Engineer: The target is a four-helix bundle protein from bacteria, and the sequence may be one domain of it. The binder is an antibody Fv, with residues counted sequentially along each chain.

Target: MAGTIPERDWKIMKMASQNLLETFYKRINQQAIAILKEDTSSEHEKYLKLSQLMQNSNRMIGECFDDWRRSKLIVRLLALQHHGLLSPDLVDQLTEETQKTLKAFEEIRKEA

Starting VH and VL: VH: QVQLQQSGPELEKPGASVKISCKASGYDFIVDLINWVKQSHGKSLEWIGLIFPLYSLASYNQKFRGKATLTVDKSSSTAYMDLLSLTSEDSAVYFCARSHISDLTRLYWGSGTPVTVSS VL: DIELTQSPAIMSASPGEKVTMTCSASSSVKYIHWYQQKSGTSPKRWIYDTSKLDSGVPGRFSGSGSGNSYSLTISSVEAEDDATYYCQQQGVIRMTFGSGTKVEIK

Folding the sequences together gives this model.
Amino acid sequence: MAGTIPERDWKIMKMASQNLLETFYKRINQQAIAILKEDTSSEHEKYLKLSQLMQNSNRMIGECFDDWRRSKLIVRLLALQHHGLLSPDLVDQLTEETQKTLKAFEEIRKEA
Amino acid sequence: QVQLQQSGPELEKPGASVKISCKASGYDFIVDLINWVKQSHGKSLEWIGLIFPLYSLASYNQKFRGKATLTVDKSSSTAYMDLLSLTSEDSAVYFCARSHISDLTRLYWGSGTPVTVSS
Amino acid sequence: DIELTQSPAIMSASPGEKVTMTCSASSSVKYIHWYQQKSGTSPKRWIYDTSKLDSGVPGRFSGSGSGNSYSLTISSVEAEDDATYYCQQQGVIRMTFGSGTKVEIK
């Protein structure tokens, strides 16, 4: 029981997951385009920035989207919140218990 | 089964510093919060602050900012509290307590570490 | 910050007596939680969300209240109820504890 996300929250997030992943990819692709369009960077610098972007993006995919299990979804929600992928509308659909957890960690992060 | 094993009693002089440890087992240390609570002899419980091990983020009761510092060692599943510039008012029993991530009031308490500051 | 004031600070009771203790909050709160601490031990959550008994808590315990005023009642005290009882309020992350009521069983 403890450490398990409510079934309603699991179903909501499972249904939202593909759209969240597409939103993430769109964000990364937009950053890549911005890098390629930089007037002040050499081609070598652009290549290195793209390489770093992809490495960071793969790490973020792992934090937010890998190994979705009911027992671990709260950790995925915290990662999604950290990376700005949890919209207020999505959070509002979650149970009060989960919203309180997300609010508590947001407060810790603000005060750190 | 959740266990929080705290370091033993401390006897210190005014002006000294002390570091109290809290070794956790029986749960996923990284994703739950560790709270620290002071209980002065014959007095109420005072929340000092908490630390979130996953991101090493600590939050403090303003009364204890500058007095207490919270850290973690993820590899040993151990939380630490440093108390600085000790005075007789710091004499108390100090508890660590794990909060479940889904219920912040559901605490699993350590046994407590007595700290005595004598002149 | 919320301040919690408990009354009385100390009470004595004989087995079988009904006892009631109070917790007054400095401003309105949604829930009050109660902790039991026996001498030489760590506190234990006893009542949560004002009136819900934690696992293993005997049915003789009850909690009630709203707004600024809350109470814990033991309908018929037993020797094992000899302890100090603390009310607690949970903010977003901050915990605030009351001053405590020590119950001594004769």
């Amino acid at each position: 029981m403890a450490g398990t996300i409510p079934e309603r929250d699991w179903k909501i997030m499972k249904m939202a997951s593909q759209n969240l992943l597409e939103t993430f990819y769109k964000r990364i692709n937009q950053q890549a385009i911005a890098i390629l369009k930089e007037d002040t960077s050499s081609e070598h610098e652009k290549y290195l920035k793209l390489s770093q972007l992809m490495q960071n993006s793969n790490r973020m995919i792992g934090e937010c989207f890998d190994d979705w299990r009911r027992s671990k979804l709260i950790v995925r929600l915290l990662a999604l919140q950290h990376h700005g992928l949890l919209s207020p509308d999505l959070v509002d659909q979650l149970t009060e218990e989960t919203q309180k957890t997300l609010k508590a960690f947001e407060e810790i992060r603000k005060e750190a | 089964q959740v266990q929080l094993q705290q370091s033993g009693p401390e006897l210190e002089k005014p002006g000294a510093s002390v570091k109290i440890s809290c070794k956790a087992s029986g749960y996923d240390f990284i994703v739950d919060l560790i709270n620290w609570v002071k209980q002065s002899h014959g007095k109420s419980l005072e929340w000092i602050g908490l630390i979130f091990p996953l991101y090493s983020l600590a939050s403090y009761n303003q009364k204890f900012r500058g007095k207490a510092t919270l850290t973690v060692d993820k590899s040993s599943s151990t939380a630490y509290m440093d108390l600085l510039s000790l005075t007789s008012e710091d004499s108390a029993v100090y508890f660590c307590a794990r909060s479940h991530i889904s219920d912040l009031t559901r605490l699993y308490w350590g046994s407590g570490t007595p700290v005595t500051v004598s002149s | 910050d919320i301040e919690l004031t408990q009354s009385p600070a100390i009470m004595s009771a004989s087995p079988g007596e009904k006892v009631t203790m109070t917790c007054s909050a400095s401003s309105s709160v949604k829930y009050i939680h109660w902790y039991q601490q026996k001498s030489g031990t760590s506190p234990k959550r006893w009542i949560y969300d004002t009136s819900k008994l934690d696992s293993g808590v005997p049915g003789r315990f009850s909690g009630s209240g709203s707004g600024n005023s809350y109470s814990l009642t033991i309908s018929s005290v037993e020797a094992e109820d000899d302890a100090t009882y603390y009310c607690q309020q949970q903010g977003v992350i901050r915990m605030t504890f009351g001053s405590g009521t020590k119950v001594e069983i004769k």

Which part of the target does the binder face?

Analyst: Mostly helix surface, plus the loop at the start of the chain, M1 to I5. The middle is greasy: I74, V75, L78, F105 and I108. Around it sit polar and charged residues, including E63, K72, H82, R109 and E111. In the starting design, VH F52 packs against L78 and F105, while VH L33, L50 and L57 all reach I108. VH S59 hydrogen-bonds to E111. VL V92 and I93 cover A104 and E107. Everything here, from the structures to the binding effects, is computed, and nothing has been measured.

Engineer: Start with a double variant in CDR-H2, VH L54F plus L57P. L54 only grazes V75, and L57 packs on I108, R109 and A112. What happens?

Analyst: It is far less likely to bind, by the model. The binder no longer has a reliable predicted placement, so there are no new contacts to read. Proline stiffens a backbone, which may disturb this loop, but the pair doesn't show which mutation does the harm.

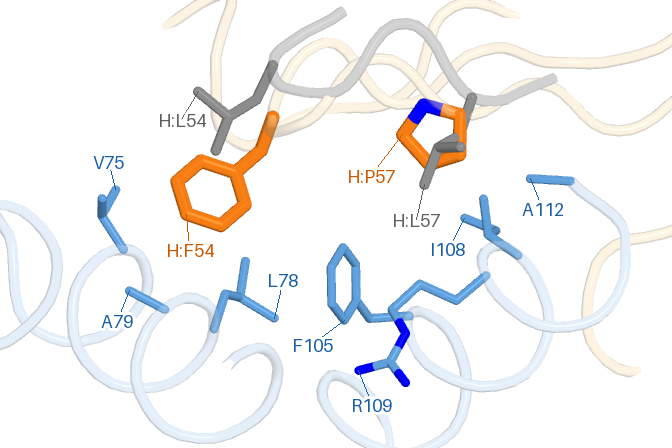
Close-up of VH L54F and L57P, with the old side chains gray, the new ones orange and target residues including V75, I108 and R109 blue. The close-ups each come from a single predicted structure, whose polar contacts are dashed; a bond that most other predictions lack is treated as absent in the text.

Engineer: Next, still on the original parent, VH Y55D. That tyrosine is also in CDR-H2 and lightly touches L78, A79 and R109.

Analyst: This single mutation is predicted to be strongly deleterious, and again the model can't place the binder with confidence. Aspartate is small and charged, so it likely can't replace the tyrosine ring beside L78 and A79.

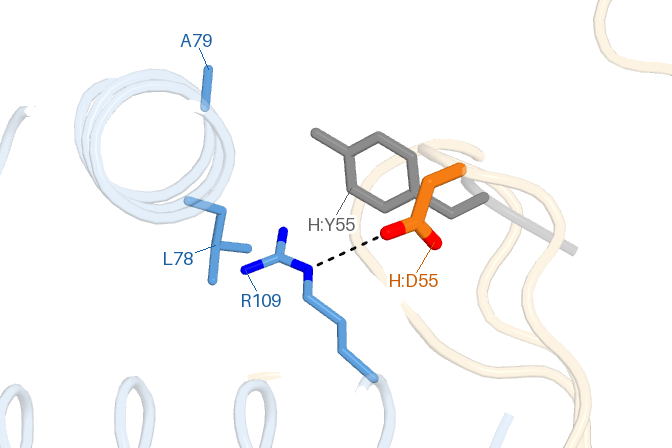
Close-up of VH Y55D, with target residues L78, A79 and R109.

Engineer: And VH L54D alone? The old leucine has just that slight contact with V75.

Analyst: A large predicted loss, with no dependable pose. A likely reason is that a negative charge is a poor match for nonpolar V75. A light contact in the parent evidently doesn't make a position free to change.

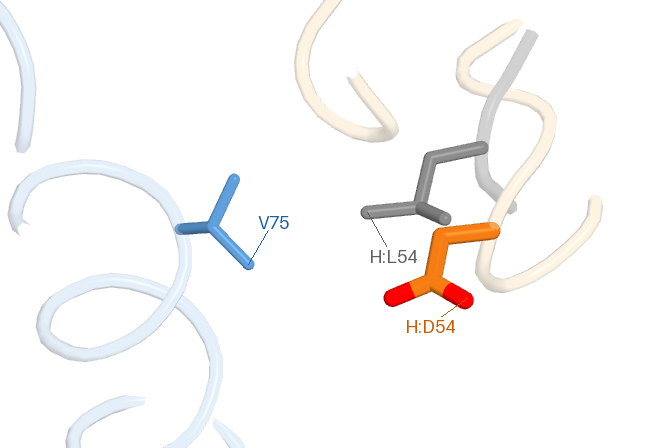
Close-up of VH L54D, with target residue V75.

Engineer: Two more CDR-H2 mutations together: VH L54M and S59T. L54 is as before, and S59 has its hydrogen bond to E111.

Analyst: Predicted binding is stronger, so this variant becomes the parent. M54 now packs properly on V75. T59 keeps the hydrogen bond to E111 and packs against that residue too. Elsewhere, VH Y55 gains a hydrogen bond to E63, and VH I101 reaches L78 and F105. Both new side chains keep the character of the old ones while offering a little more to touch, which may be why they suit the site, though their shares can't be separated.

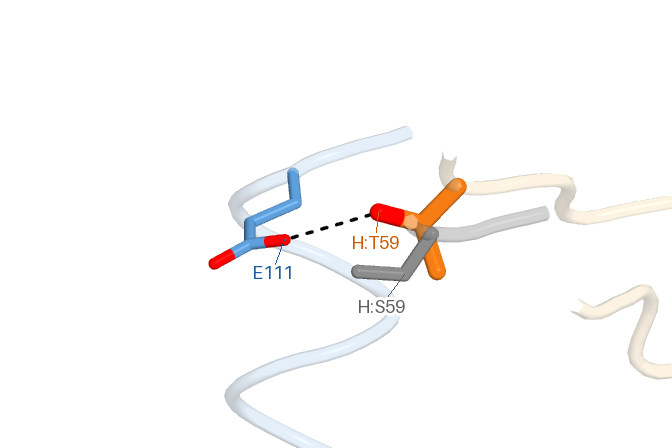
Close-up of VH S59T, with target residue E111.

Engineer: Now the light chain. VL R94E, in CDR-L3, replaces an arginine that forms a salt bridge with E111.

Analyst: It is less likely to bind, by the model, so the parent stays. The salt bridge is gone, and E94 sits near E107, another negative charge. Swapping attraction for repulsion is the probable cause. VH F52 also loses its contact with L78.

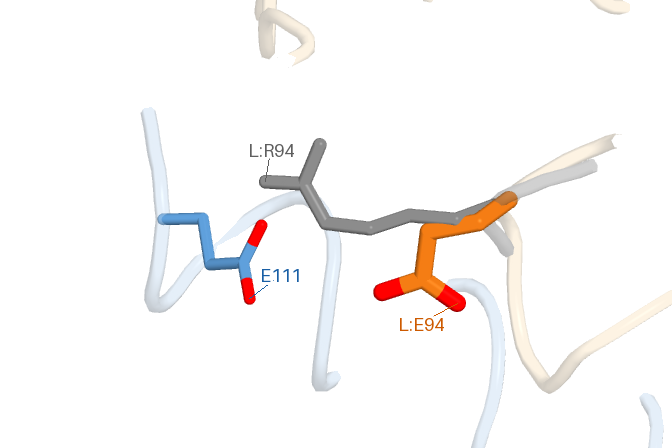
Close-up of VL R94E, with target residue E111.

Engineer: VH L33F, in CDR-H1, puts a ring where leucine packs on I108.

Analyst: Predicted to be harmful, though not drastically. F33 still packs on I108, but VH L57 lets go of I108 and VH I101 lets go of F105. The bulkier ring may crowd its neighbors.

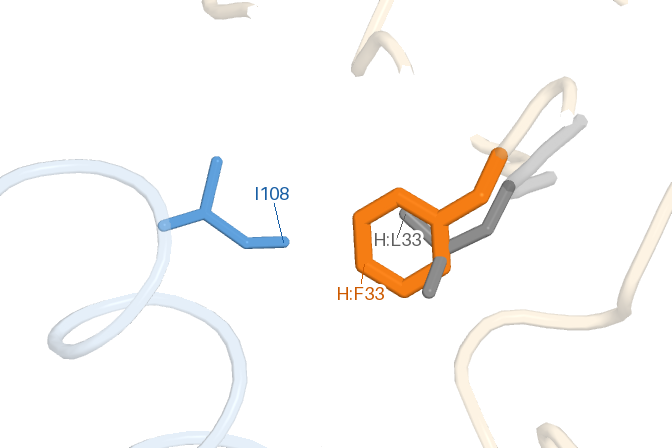
Close-up of VH L33F, with target residue I108.

Engineer: VH F52L goes the other way, from ring to leucine. F52 packs on L78 and F105.

Analyst: A predicted gain, and the new parent. L52 keeps F105 but gives up L78, and the binder shifts on the target. VH L33 moves from I108 to F105, VH Y55 picks up A79 but leaves F105, and VH T59 reaches I108. VH L50 loses its hold on I108. The smaller side chain is still nonpolar, and it perhaps leaves room for this rearrangement.

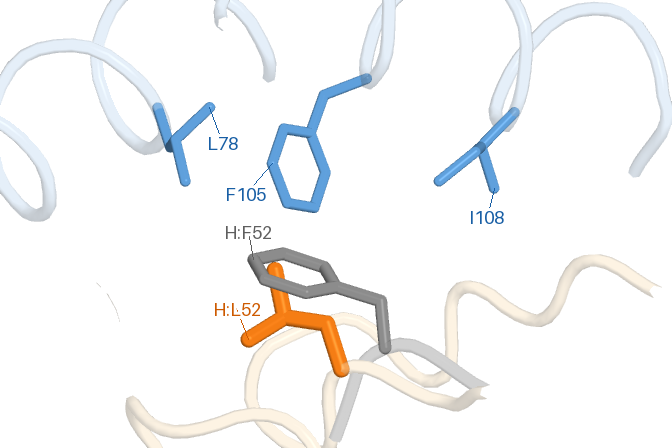
Close-up of VH F52L, with target residues L78, F105 and I108.

Engineer: Then VH Y55G with L57A, both in CDR-H2. Y55 now hydrogen-bonds to E63 and packs on E63, A79 and H82, while L57 packs on R109.

Analyst: Much weaker predicted binding, and no trustworthy pose. Both replacements strip away side chain, and glycine leaves nothing to bond with E63, so lost contact is the likely problem. How the damage divides between them is unknown.

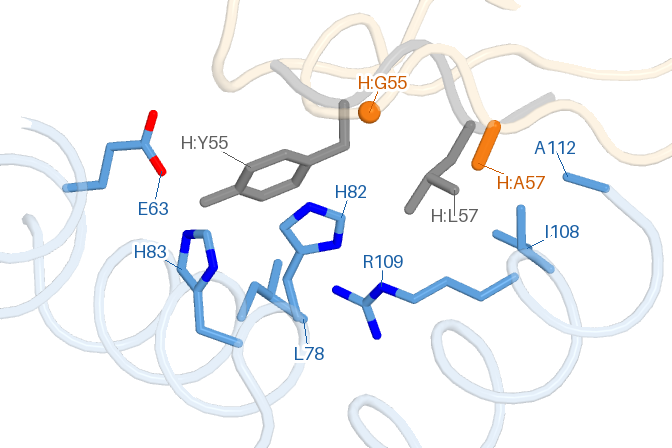
Close-up of VH Y55G and L57A, with target residues including E63, H82, I108 and R109.

Engineer: VH S102L moves us to CDR-H3. The serine lies lightly against G3, I5, S71 and I74.

Analyst: Predicted to be neutral, so the parent is unchanged. L102 does pack, on G3, T4, I74 and T101, but the pose shifts. VH L33 and L50 gain I108 and VH M54 gains L78, while VH V31 loses V75, L33 loses F105 and T59 loses I108. The greasier side chain gains contacts of its own, apparently offset by losses elsewhere.

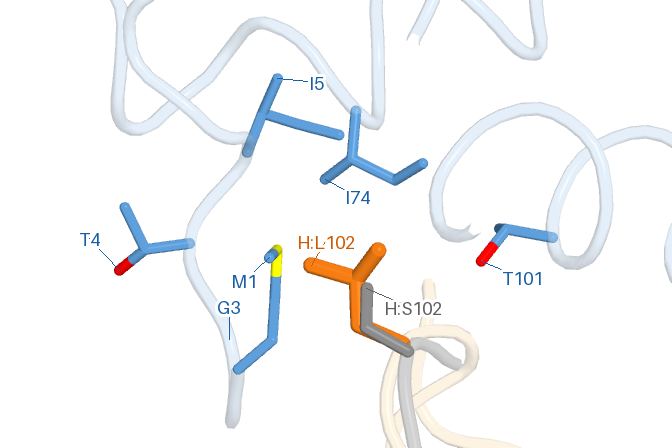
Close-up of VH S102L, with the old binder laid onto the new pose and target residues including G3, T4, I74 and T101.

Engineer: What about VH L50V with R106G? One is in CDR-H2, the other in CDR-H3, and neither has a steady contact with the target in this parent.

Analyst: Less likely to bind, by the model. Neither new residue makes a steady contact either. VH S102 picks up I74, and VL V92 loses K100. Those small changes don't really explain the drop, and the pair leaves its source open.

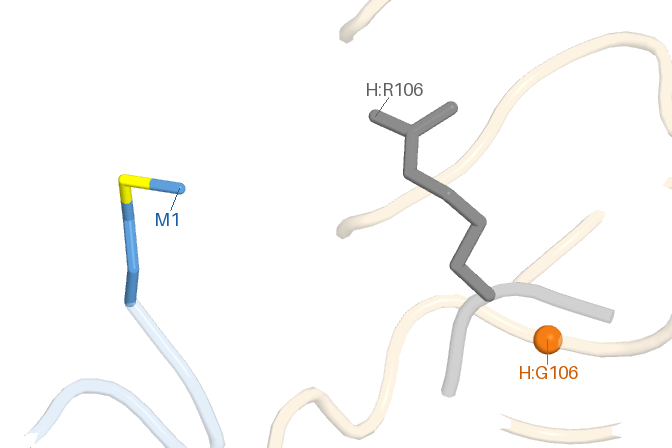
Close-up of VH R106G, with target residue M1.

Engineer: VH L33K with VL Y48E, then. L33 packs on F105 now, and Y48 is a framework residue with no steady target contact.

Analyst: The model sees no real change, so the parent stays. K33 packs on I108, and E48 still makes no steady contact. In the shifted pose, VH V31 and M54 reach L78 and VH L52 reaches I108, while VH T59 loses I108, I101 loses L78 and VL V92 loses K100. Lysine's long carbon chain can lie along a nonpolar surface, which may be how it is tolerated.

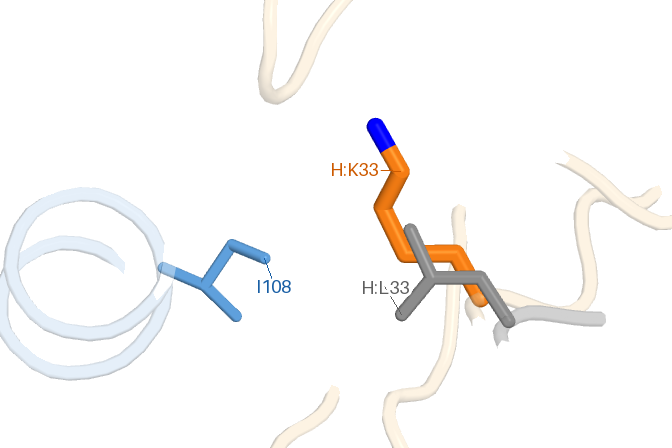
Close-up of VH L33K, with the old binder laid onto the new pose and target residue I108.

Engineer: Another pair: VH L57N and D103Y. L57 packs on R109, and D103, in CDR-H3, packs on A2.

Analyst: Predicted binding is weaker. N57 packs on I108, and Y103 only brushes T4 and E97. The pose moves again: VH I30 gains V75, and L33 and L50 gain I108, but L33 gives up F105, T59 gives up I108 and VL V92 gives up K100. Polar asparagine is a weaker partner for I108 than leucine would be, which may contribute, but the two mutations aren't separated.

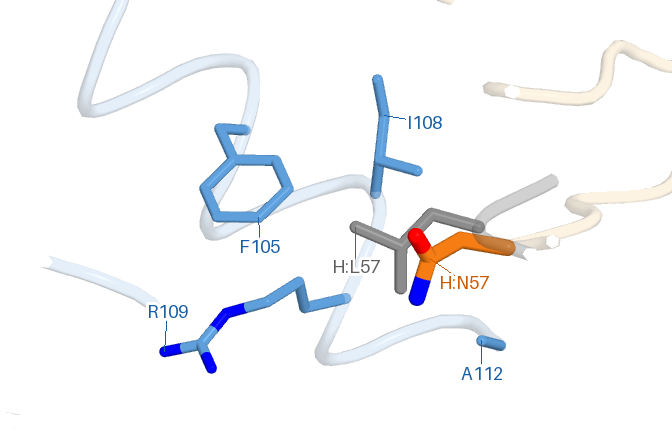
Close-up of VH L57N, with target residues F105, I108, R109 and A112.

Engineer: VL D49G, in CDR-L2, removes a side chain that skims M1.

Analyst: Predicted to be harmless, but no improvement. G49 has no steady contact, and A104 passes from VL V92 to its neighbor I93. So little was touching M1 that little seems to be lost.

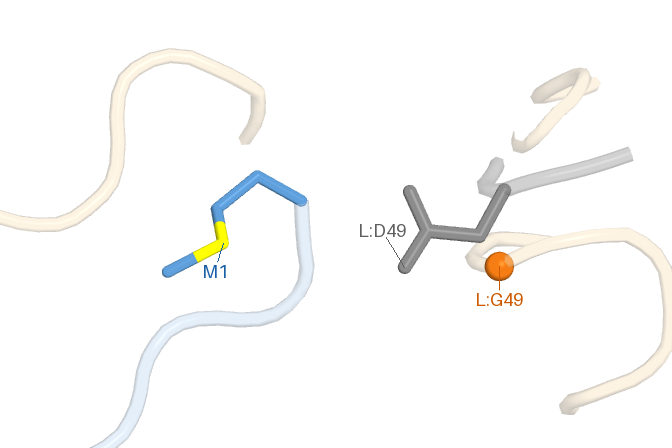
Close-up of VL D49G, with target residue M1.

Engineer: Back to CDR-H1 and CDR-H2 with VH L33D plus L50I. L33 packs on F105, and L50 has no steady contact.

Analyst: A large predicted loss, and the binder can't be placed with confidence. Aspartate is short as well as charged, so unlike lysine it has little nonpolar length to lay against F105 or I108. That makes it the likelier culprit, but L50I changes alongside it.

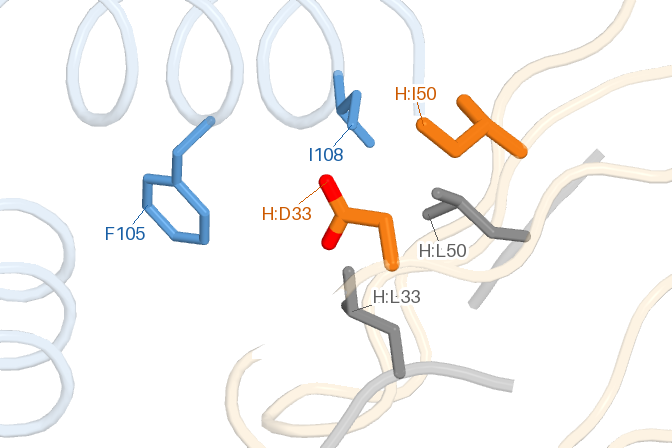
Close-up of VH L33D and L50I, with target residues F105 and I108.

Engineer: VH V31Y with S102Q. V31, in CDR-H1, packs on V75, and S102 still rests lightly on G3, I5, S71 and I74.

Analyst: This variant is more likely to bind, by the model, and becomes the parent. Y31 keeps V75 and adds K72. Q102 packs on I5, S71 and I74, its side chain hydrogen-bonds to the backbone of R70, L73 and I74, and its own backbone bonds with that of G3. VH H100 also bonds to the backbone of S71, and L57 reaches F105. In exchange, VH I101 loses L78, VL V92 loses A104, and VL I93 swaps I108 for A104. Glutamine's longer polar side chain plausibly explains the new bonds, but credit for the gain belongs to the pair.

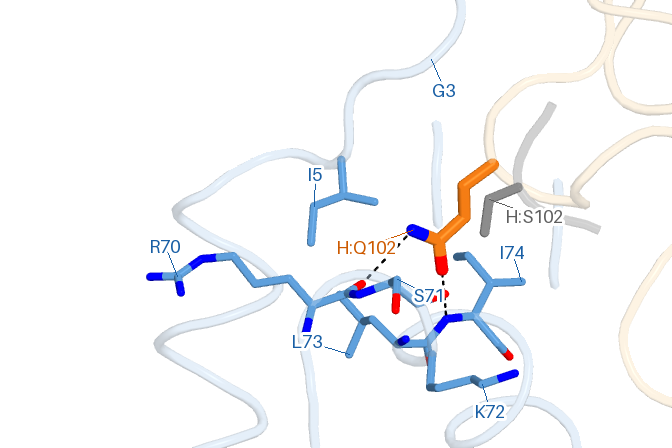
Close-up of VH S102Q, with target residues including G3, S71, L73 and I74.

Engineer: So which design finishes best?

Analyst: That last variant. It carries V31Y, F52L, L54M, S59T and S102Q, all in VH, and its predicted binding is far stronger than the starting design's.

Final VH and VL: VH: QVQLQQSGPELEKPGASVKISCKASGYDFIYDLINWVKQSHGKSLEWIGLILPMYSLATYNQKFRGKATLTVDKSSSTAYMDLLSLTSEDSAVYFCARSHIQDLTRLYWGSGTPVTVSS VL: DIELTQSPAIMSASPGEKVTMTCSASSSVKYIHWYQQKSGTSPKRWIYDTSKLDSGVPGRFSGSGSGNSYSLTISSVEAEDDATYYCQQQGVIRMTFGSGTKVEIK

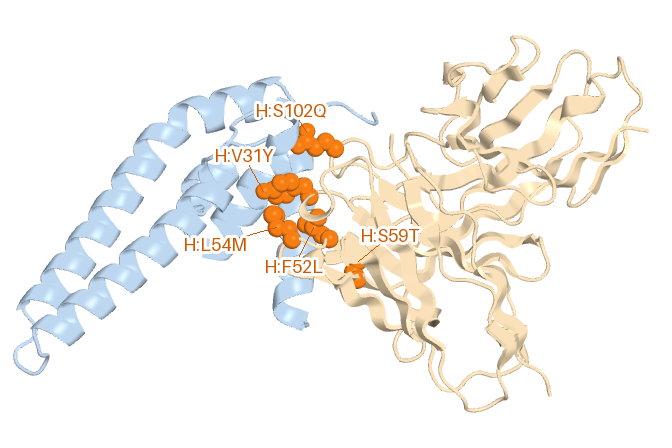
The whole final complex, with the target pale blue, the binder pale orange and the side chains that differ from the start shown as orange spheres.

Engineer: What does this target want from a binder?

Analyst: The predictions favor a nonpolar core in VH, ringed by polar contacts. Positions 33, 52, 54 and 57 face V75, L78, F105, I108 and R109. At 52, leucine does better than phenylalanine, a clean single comparison. At 33, leucine remains the choice: phenylalanine is worse, lysine is tolerated alongside VL Y48E, and aspartate fails badly alongside L50I. At 54, methionine belongs to a winning pair, while aspartate alone is very damaging. At 57, leucine looks worth keeping, since proline, alanine and asparagine all appear in losing variants, though never alone.

Around that core, keep VH Y55, which both packs and hydrogen-bonds to E63. Aspartate there is ruinous by itself, and glycine fares no better in a pair. Threonine at 59 suits E111 and I108, with its credit shared with M54. At 102, a long polar side chain that can bond to the helix backbone looks promising, again with shared credit, whereas leucine brings no gain. Tyrosine at 31 fits V75 and K72 as part of that same pair.

In VL, keep the positive charge at R94, because this edge of the target is rich in glutamate. V92 and I93 supply nonpolar contact near K100, T101, A104 and F105, though neither was varied. Above all, the predictions advise against acids at VH 54 and 55 and at VL 94, and against trimming the large side chains of CDR-H2.